A lone tryptophan sits among acidic and nonpolar side chains at this site on an OB-fold nucleic acid binding domain protein from an unclassified Methanothrix. The binder is a nanobody. All structures here come from modelling, and the effects on binding are predicted from them, not measured.

Target: MRNIGYEGKMVVIEGIIETECPSGCWFIVNDDTGSIYVDILPSNFVIPQKRGEDAKVYGEVVIKDGDPMIIGKMVKISGEIYQ

Starting nanobody: EVQLLESGGGLVQAGDSLRLSCAASGRTSSIYSMGWFRQAPGKEREFVAAIKRSDGSTYYADSVKGRFTISRDNAKNTVYLQMNSLKPEDTAIYYCAASRYYTFVGRDSEELYNYWGQGTQVTVSS

Numbering is sequential along each chain. Nanobody positions 32 and 33 lie in the CDR1 loop, 52 in CDR2, and 100 to 112 in CDR3. Each variant alters the running best, initially the starting nanobody, and is compared with it.

## Variant 1

What does S109G do?

It is predicted to be damaging. Ser109 rests against target Trp26, and glycine removes that side chain and may loosen the loop. The variant has no reliable pose.

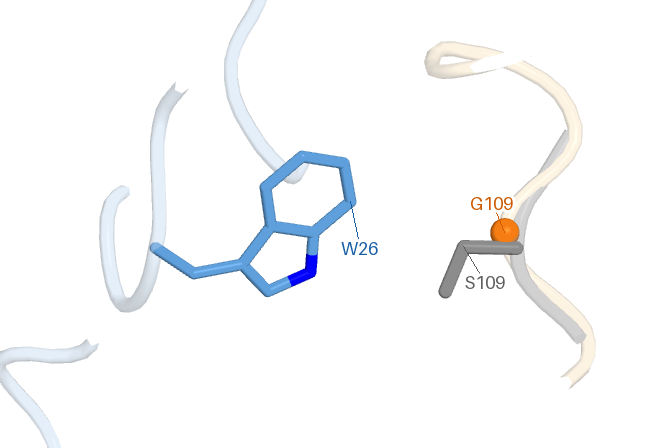
S109G is overlaid on the earlier pose near Trp26, with the old side chain gray, the new orange and the target blue. Throughout, dashed lines are the polar contacts of just the one model drawn; the discussion ignores those that don't recur across predictions.

## Variant 2

How do Y101F, V105L, G106Y and S109T fare together?

They score below the running best. Tyr101 normally lies against target Glu18, Thr19 and Ile28, and Val105 against target Tyr37, Lys64 and Met69. Added bulk could crowd this surface, but the placement is too uncertain to tell.

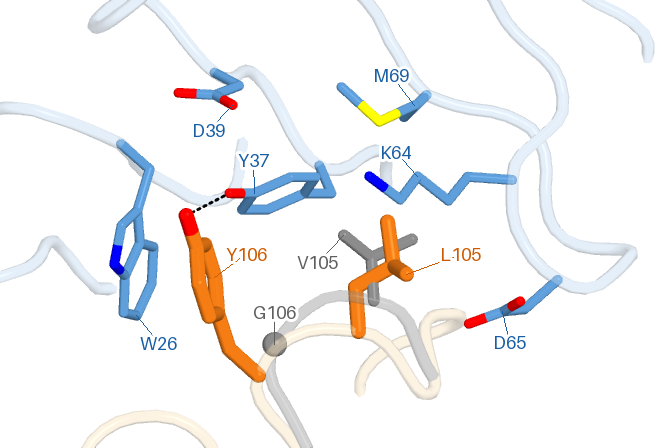
V105L and G106Y appear with target Trp26, Tyr37, Lys64 and Met69.

## Variant 3

What follows from K52R with G106R?

The modelled interaction gets stronger, making this the running best. Gly106 only grazes target Tyr37, whereas Arg106 hydrogen-bonds to it and lies against both it and Trp26, plausibly because arginine's flat, charged end suits aromatic rings. Arg52 keeps lysine's salt bridge to target Asp67 and adds a hydrogen bond to the Asp65 backbone. Val105 loses target Met69. Either substitution could supply the gain.

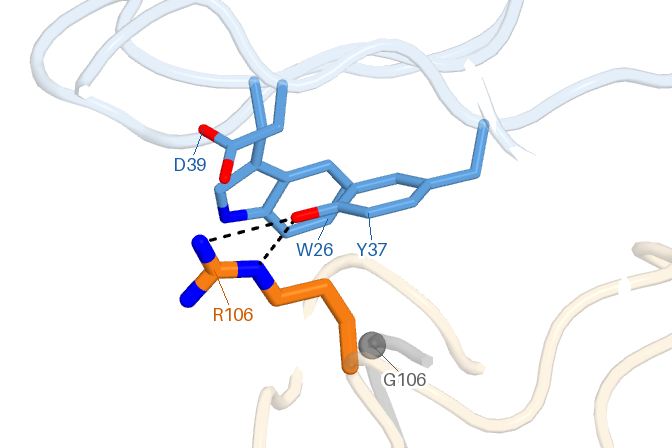
G106R is shown with target Trp26, Tyr37 and Asp39.

## Variant 4

What about Y102T, R106F, R107N and E111Q?

This set is predicted to be severely damaging, and no dependable pose emerges. It removes the charge that pairs Arg107 with target Asp65 and the group that bonds Arg106 to target Tyr37. It also alters Glu111, which touches target Pro22 and Trp26.

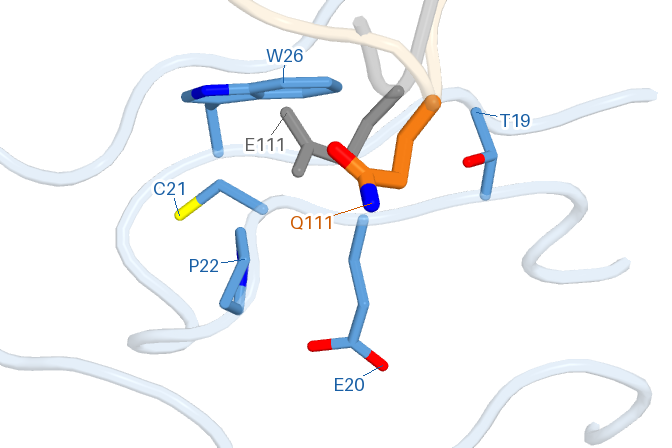
E111Q appears with target Thr19, Pro22 and Trp26.

## Variant 5

How does Y102P compare?

It scores far above the running best and replaces it. Tyr102 makes a backbone hydrogen bond with target Ser35. Pro102 instead nestles against that serine, and Tyr101 now touches it too, while Arg107 loses its salt bridge to target Asp65. These changes hardly explain so large a gain; proline may stiffen CDR3 in a suitable shape.

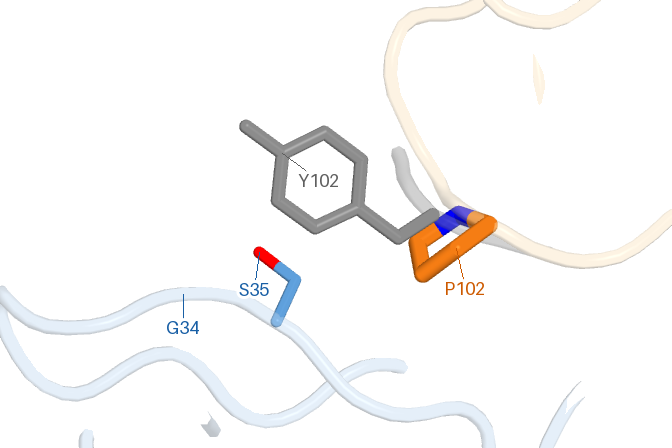
Y102P is drawn beside target Gly34 and Ser35.

## Variant 6

What happens with R52K, Y101V, T103Y and S109W?

The modelled interaction gets much weaker, with no trustworthy placement. Valine cannot reproduce the hydrogen bond Tyr101 now makes with target Glu18. Large rings may also fit poorly where Thr103 meets target Tyr37 and Ser109 meets target Trp26.

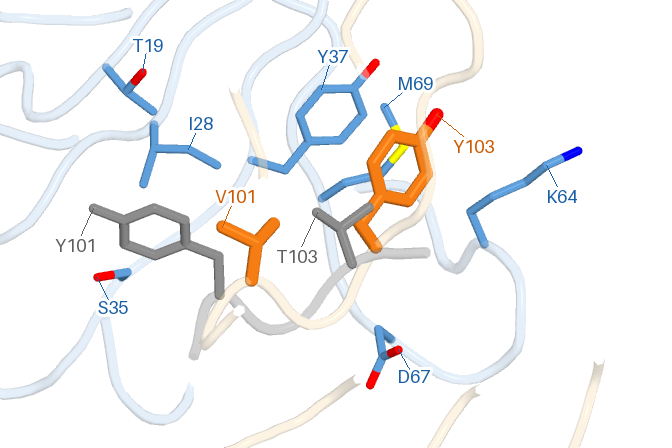
Y101V and T103Y are overlaid on the earlier pose near target Ile28, Ser35 and Tyr37.

## Variant 7

Where do S33I, R52K, R106G and L112I lead?

The variant scores below the running best. Gly106 gives up arginine's hold on target Trp26 and Tyr37, and the salt bridge it has formed with Asp39, which is the likeliest cost. Lys52 keeps arginine's contacts, and position 33 stays out of steady contact. Snugger packing by Ile112 and a restored bridge from Arg107 to target Asp65 do not compensate.

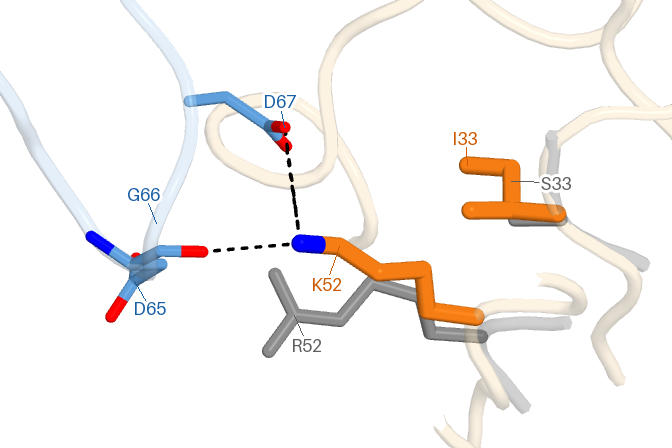
R52K and S33I are shown with target Asp65, Gly66 and Asp67.

## Variant 8

What is the effect of Y101H, P102N, T103R and R106M?

Together they are predicted to be highly damaging. Four residues touching the target's strands change at once, and methionine cannot replace the salt bridge from Arg106 to target Asp39. Without a credible pose, the cause stays open.

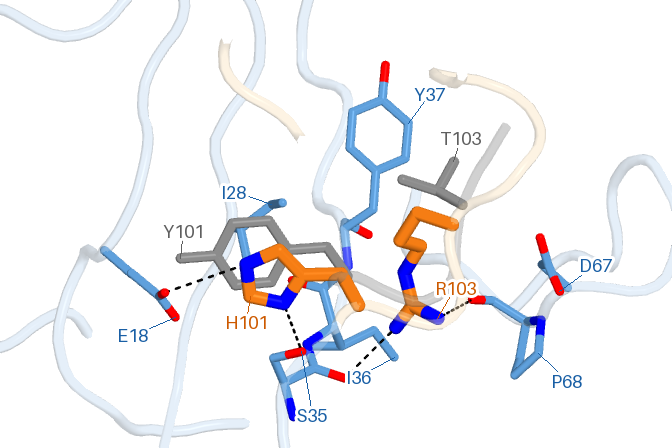
Y101H and T103R appear with target Glu18, Ile28 and Tyr37.

## Variant 9

How do R100N, D108T, S109E and L112I perform?

The combination is predicted to be advantageous and is carried forward. Glu109 keeps serine's contact with target Trp26 and adds a hydrogen bond, presumably to the ring NH. Branched Ile112 settles against target Trp26 and Ile28, which leucine only brushes. Asn100 forfeits a salt bridge to target Glu18, and position 108 has no steady contact either way. A better fit around the tryptophan may explain the gain, though no substitution is isolated.

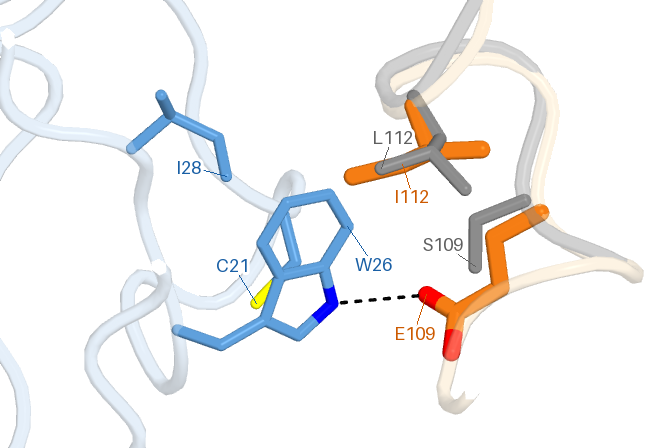
L112I and S109E are drawn with target Cys21, Trp26 and Ile28.

## Variant 10

What comes of Y32F, R52E, P102W and I112V?

They score far below the running best and yield no reliable pose. Phe32 lacks the hydroxyl that likely bonds Tyr32 to target Asp67, while Glu52 puts a negative charge where arginine pairs with that aspartate. Repulsion is plausible, though the other substitutions may contribute.

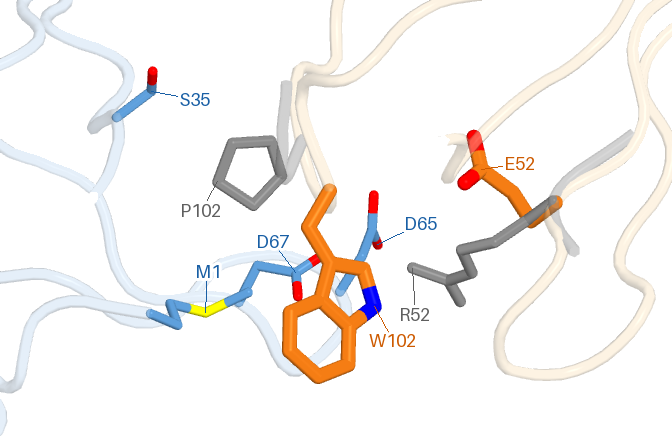
P102W and R52E are overlaid on the earlier pose near target Ser35, Asp65 and Asp67.

## Variant 11

What does E109I do alone?

The modelled interaction becomes far weaker, and its geometry uncertain. Isoleucine cannot make glutamate's hydrogen bond to target Trp26. Serine manages without that bond, so nonpolar, branched bulk may also be a problem.

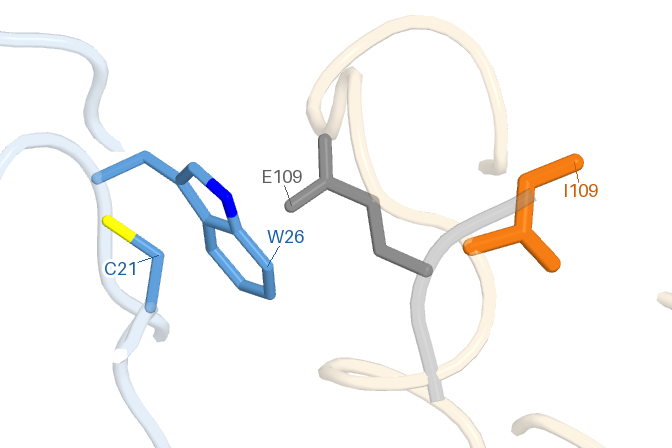
E109I is overlaid on the earlier pose beside target Cys21 and Trp26.

## Variant 12

How does R106D fare?

It is predicted to be very damaging, leaving no convincing pose. Aspartate is probably too short to span target Trp26 and Tyr37 as arginine does, and it would repel target Asp39.

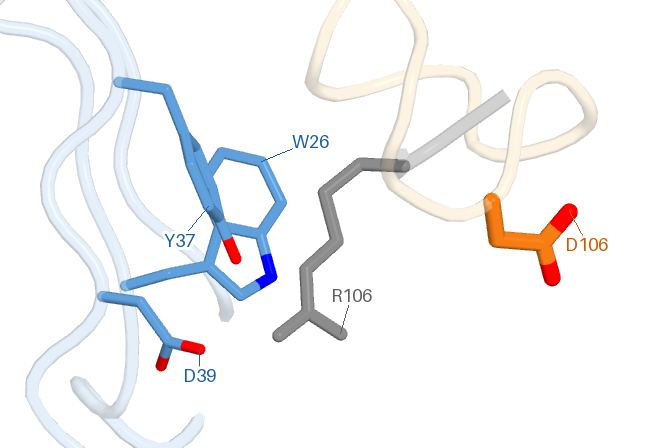
R106D is shown with target Trp26, Tyr37 and Asp39.

## Variant 13

What results from Y101F, P102D, R106G and T108P?

The variant scores far below the running best and cannot be placed reliably. It drops the Tyr101 hydroxyl, likely the link to target Glu18, and the whole Arg106 side chain. Moving proline from 102 to 108 may also reshape the loop.

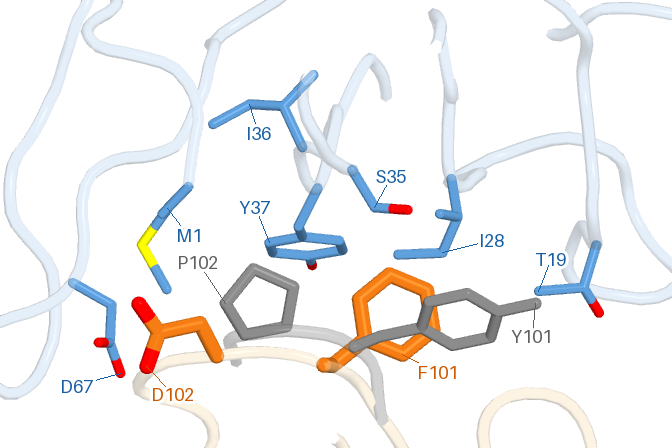
Y101F and P102D are overlaid on the earlier pose near target Thr19, Ile28 and Ser35.

## Variant 14

And R52K, R106G, R107K and T108G?

The modelled interaction weakens sharply, with no dependable pose. Arg107 and Thr108 have little contact to lose, and lysine can make the same bonds as Arg52. Suspicion falls on losing Arg106, perhaps worsened by two flexible glycines.

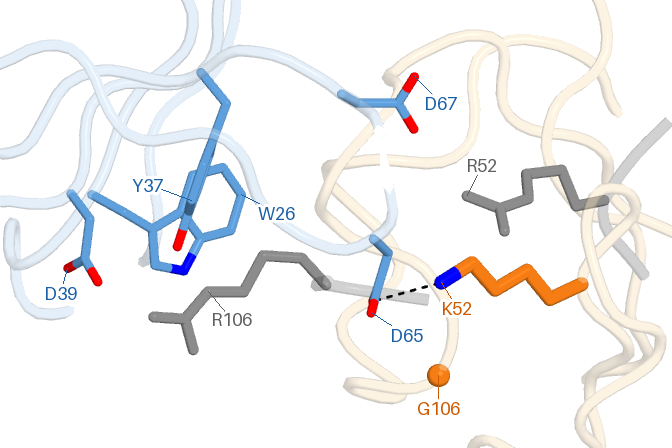
R52K and R106G appear with target Trp26, Tyr37, Asp39 and Asp67.

## Variant 15

What do R52Y and E109M bring?

The pair is predicted to be strongly damaging, and its placement is unresolved. Tyrosine cannot form a salt bridge with target Asp67, and methionine is a poor hydrogen-bond partner for target Trp26. Either loss could matter.

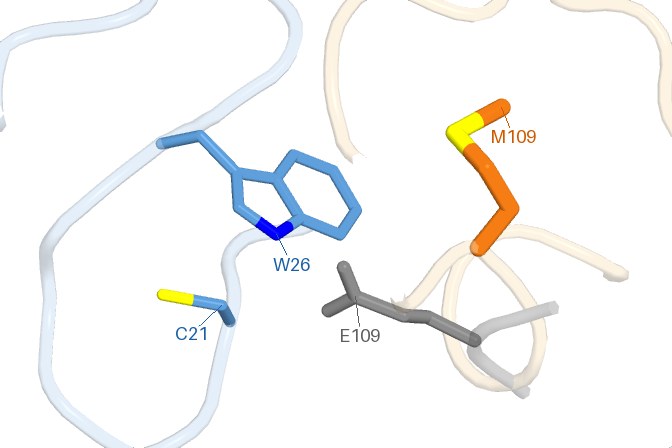
E109M is overlaid on the earlier pose near target Cys21 and Trp26.

## Variant 16

How do P102L, T103Y, F104A and E111D compare?

They score far below the running best, without a trustworthy pose. Phe104 only skims the target, but Pro102 and Thr103 sit against target Ser35 and Tyr37. The shorter Asp111 may also miss glutamate's contacts with target Glu20, Pro22 and Trp26.

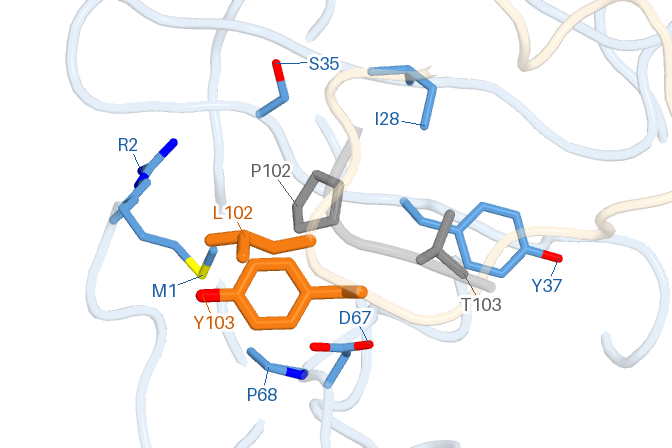
T103Y and P102L are overlaid on the earlier pose near target Ser35 and Tyr37.

## Variant 17

What does T103S change?

The modelled interaction gets much weaker, and no reliable pose remains. Thr103 leans on target Tyr37, and serine lacks only its methyl group, which may improve that fit or steady the loop.

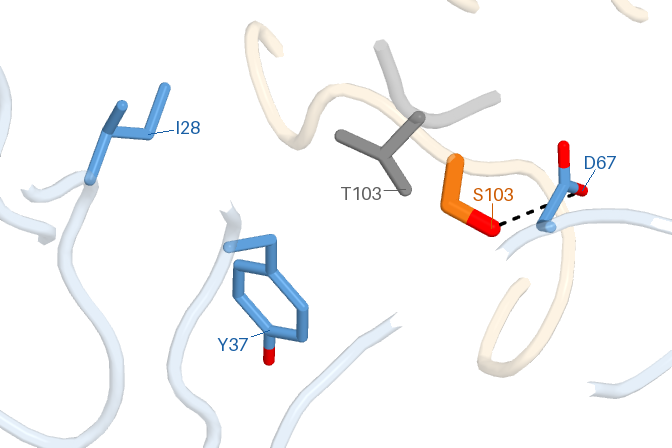
T103S is drawn with target Ile28, Tyr37 and Asp67.

## Variant 18

What happens when P102L accompanies T103S?

This pair scores far below the running best. Leu102 loses proline's contact with target Ser35 and only brushes Asp67 and Pro68. Ser103 still touches target Tyr37, so contact with that ring alone does not explain the preference for threonine.

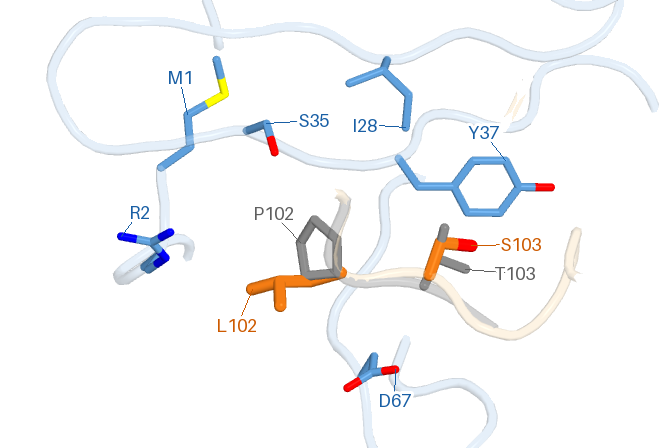
P102L and T103S are shown with target Ser35, Tyr37 and Asp67.

## What the target wants

Variant 9 is the best overall and scores far above the start, with a confidently modelled interface. It carries K52R, R100N, Y102P, G106R, D108T, S109E and L112I.

Final nanobody: EVQLLESGGGLVQAGDSLRLSCAASGRTSSIYSMGWFRQAPGKEREFVAAIRRSDGSTYYADSVKGRFTISRDNAKNTVYLQMNSLKPEDTAIYYCAASNYPTFVRRTEEEIYNYWGQGTQVTVSS

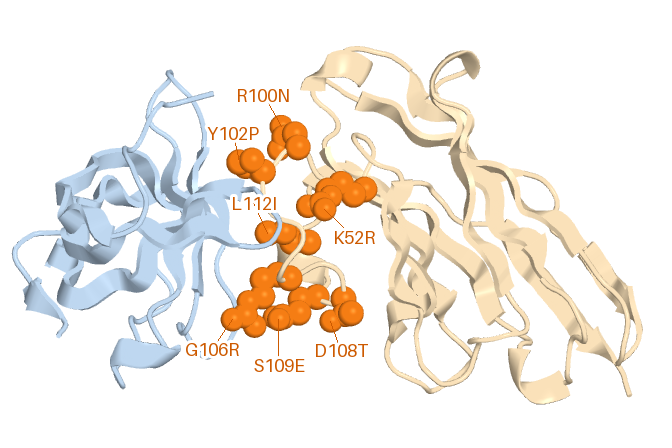
The final complex shows the target in pale blue, the nanobody in pale orange and the changed side chains as orange spheres.

The predictions favor a CDR3 that surrounds target Trp26 and Tyr37. Arg106 spans both rings and pairs with target Asp39. The tryptophan also meets polar Glu109, nonpolar Ile112 and long Glu111, while the tyrosine meets branched Thr103 and Val105. Compact, rigid Pro102 suits target Ser35, and aromatic Tyr101 covers target Thr19 and Ile28 while bonding to Glu18. Outside CDR3, a positive residue at 52 and Tyr32 engage target Asp67.

Single substitutions argue against aspartate at 106, glycine or isoleucine at 109, and serine at 103. Combined variants suggest, less firmly, avoiding glycine at 106 and keeping Pro102, Tyr101 and the positive charge at 52.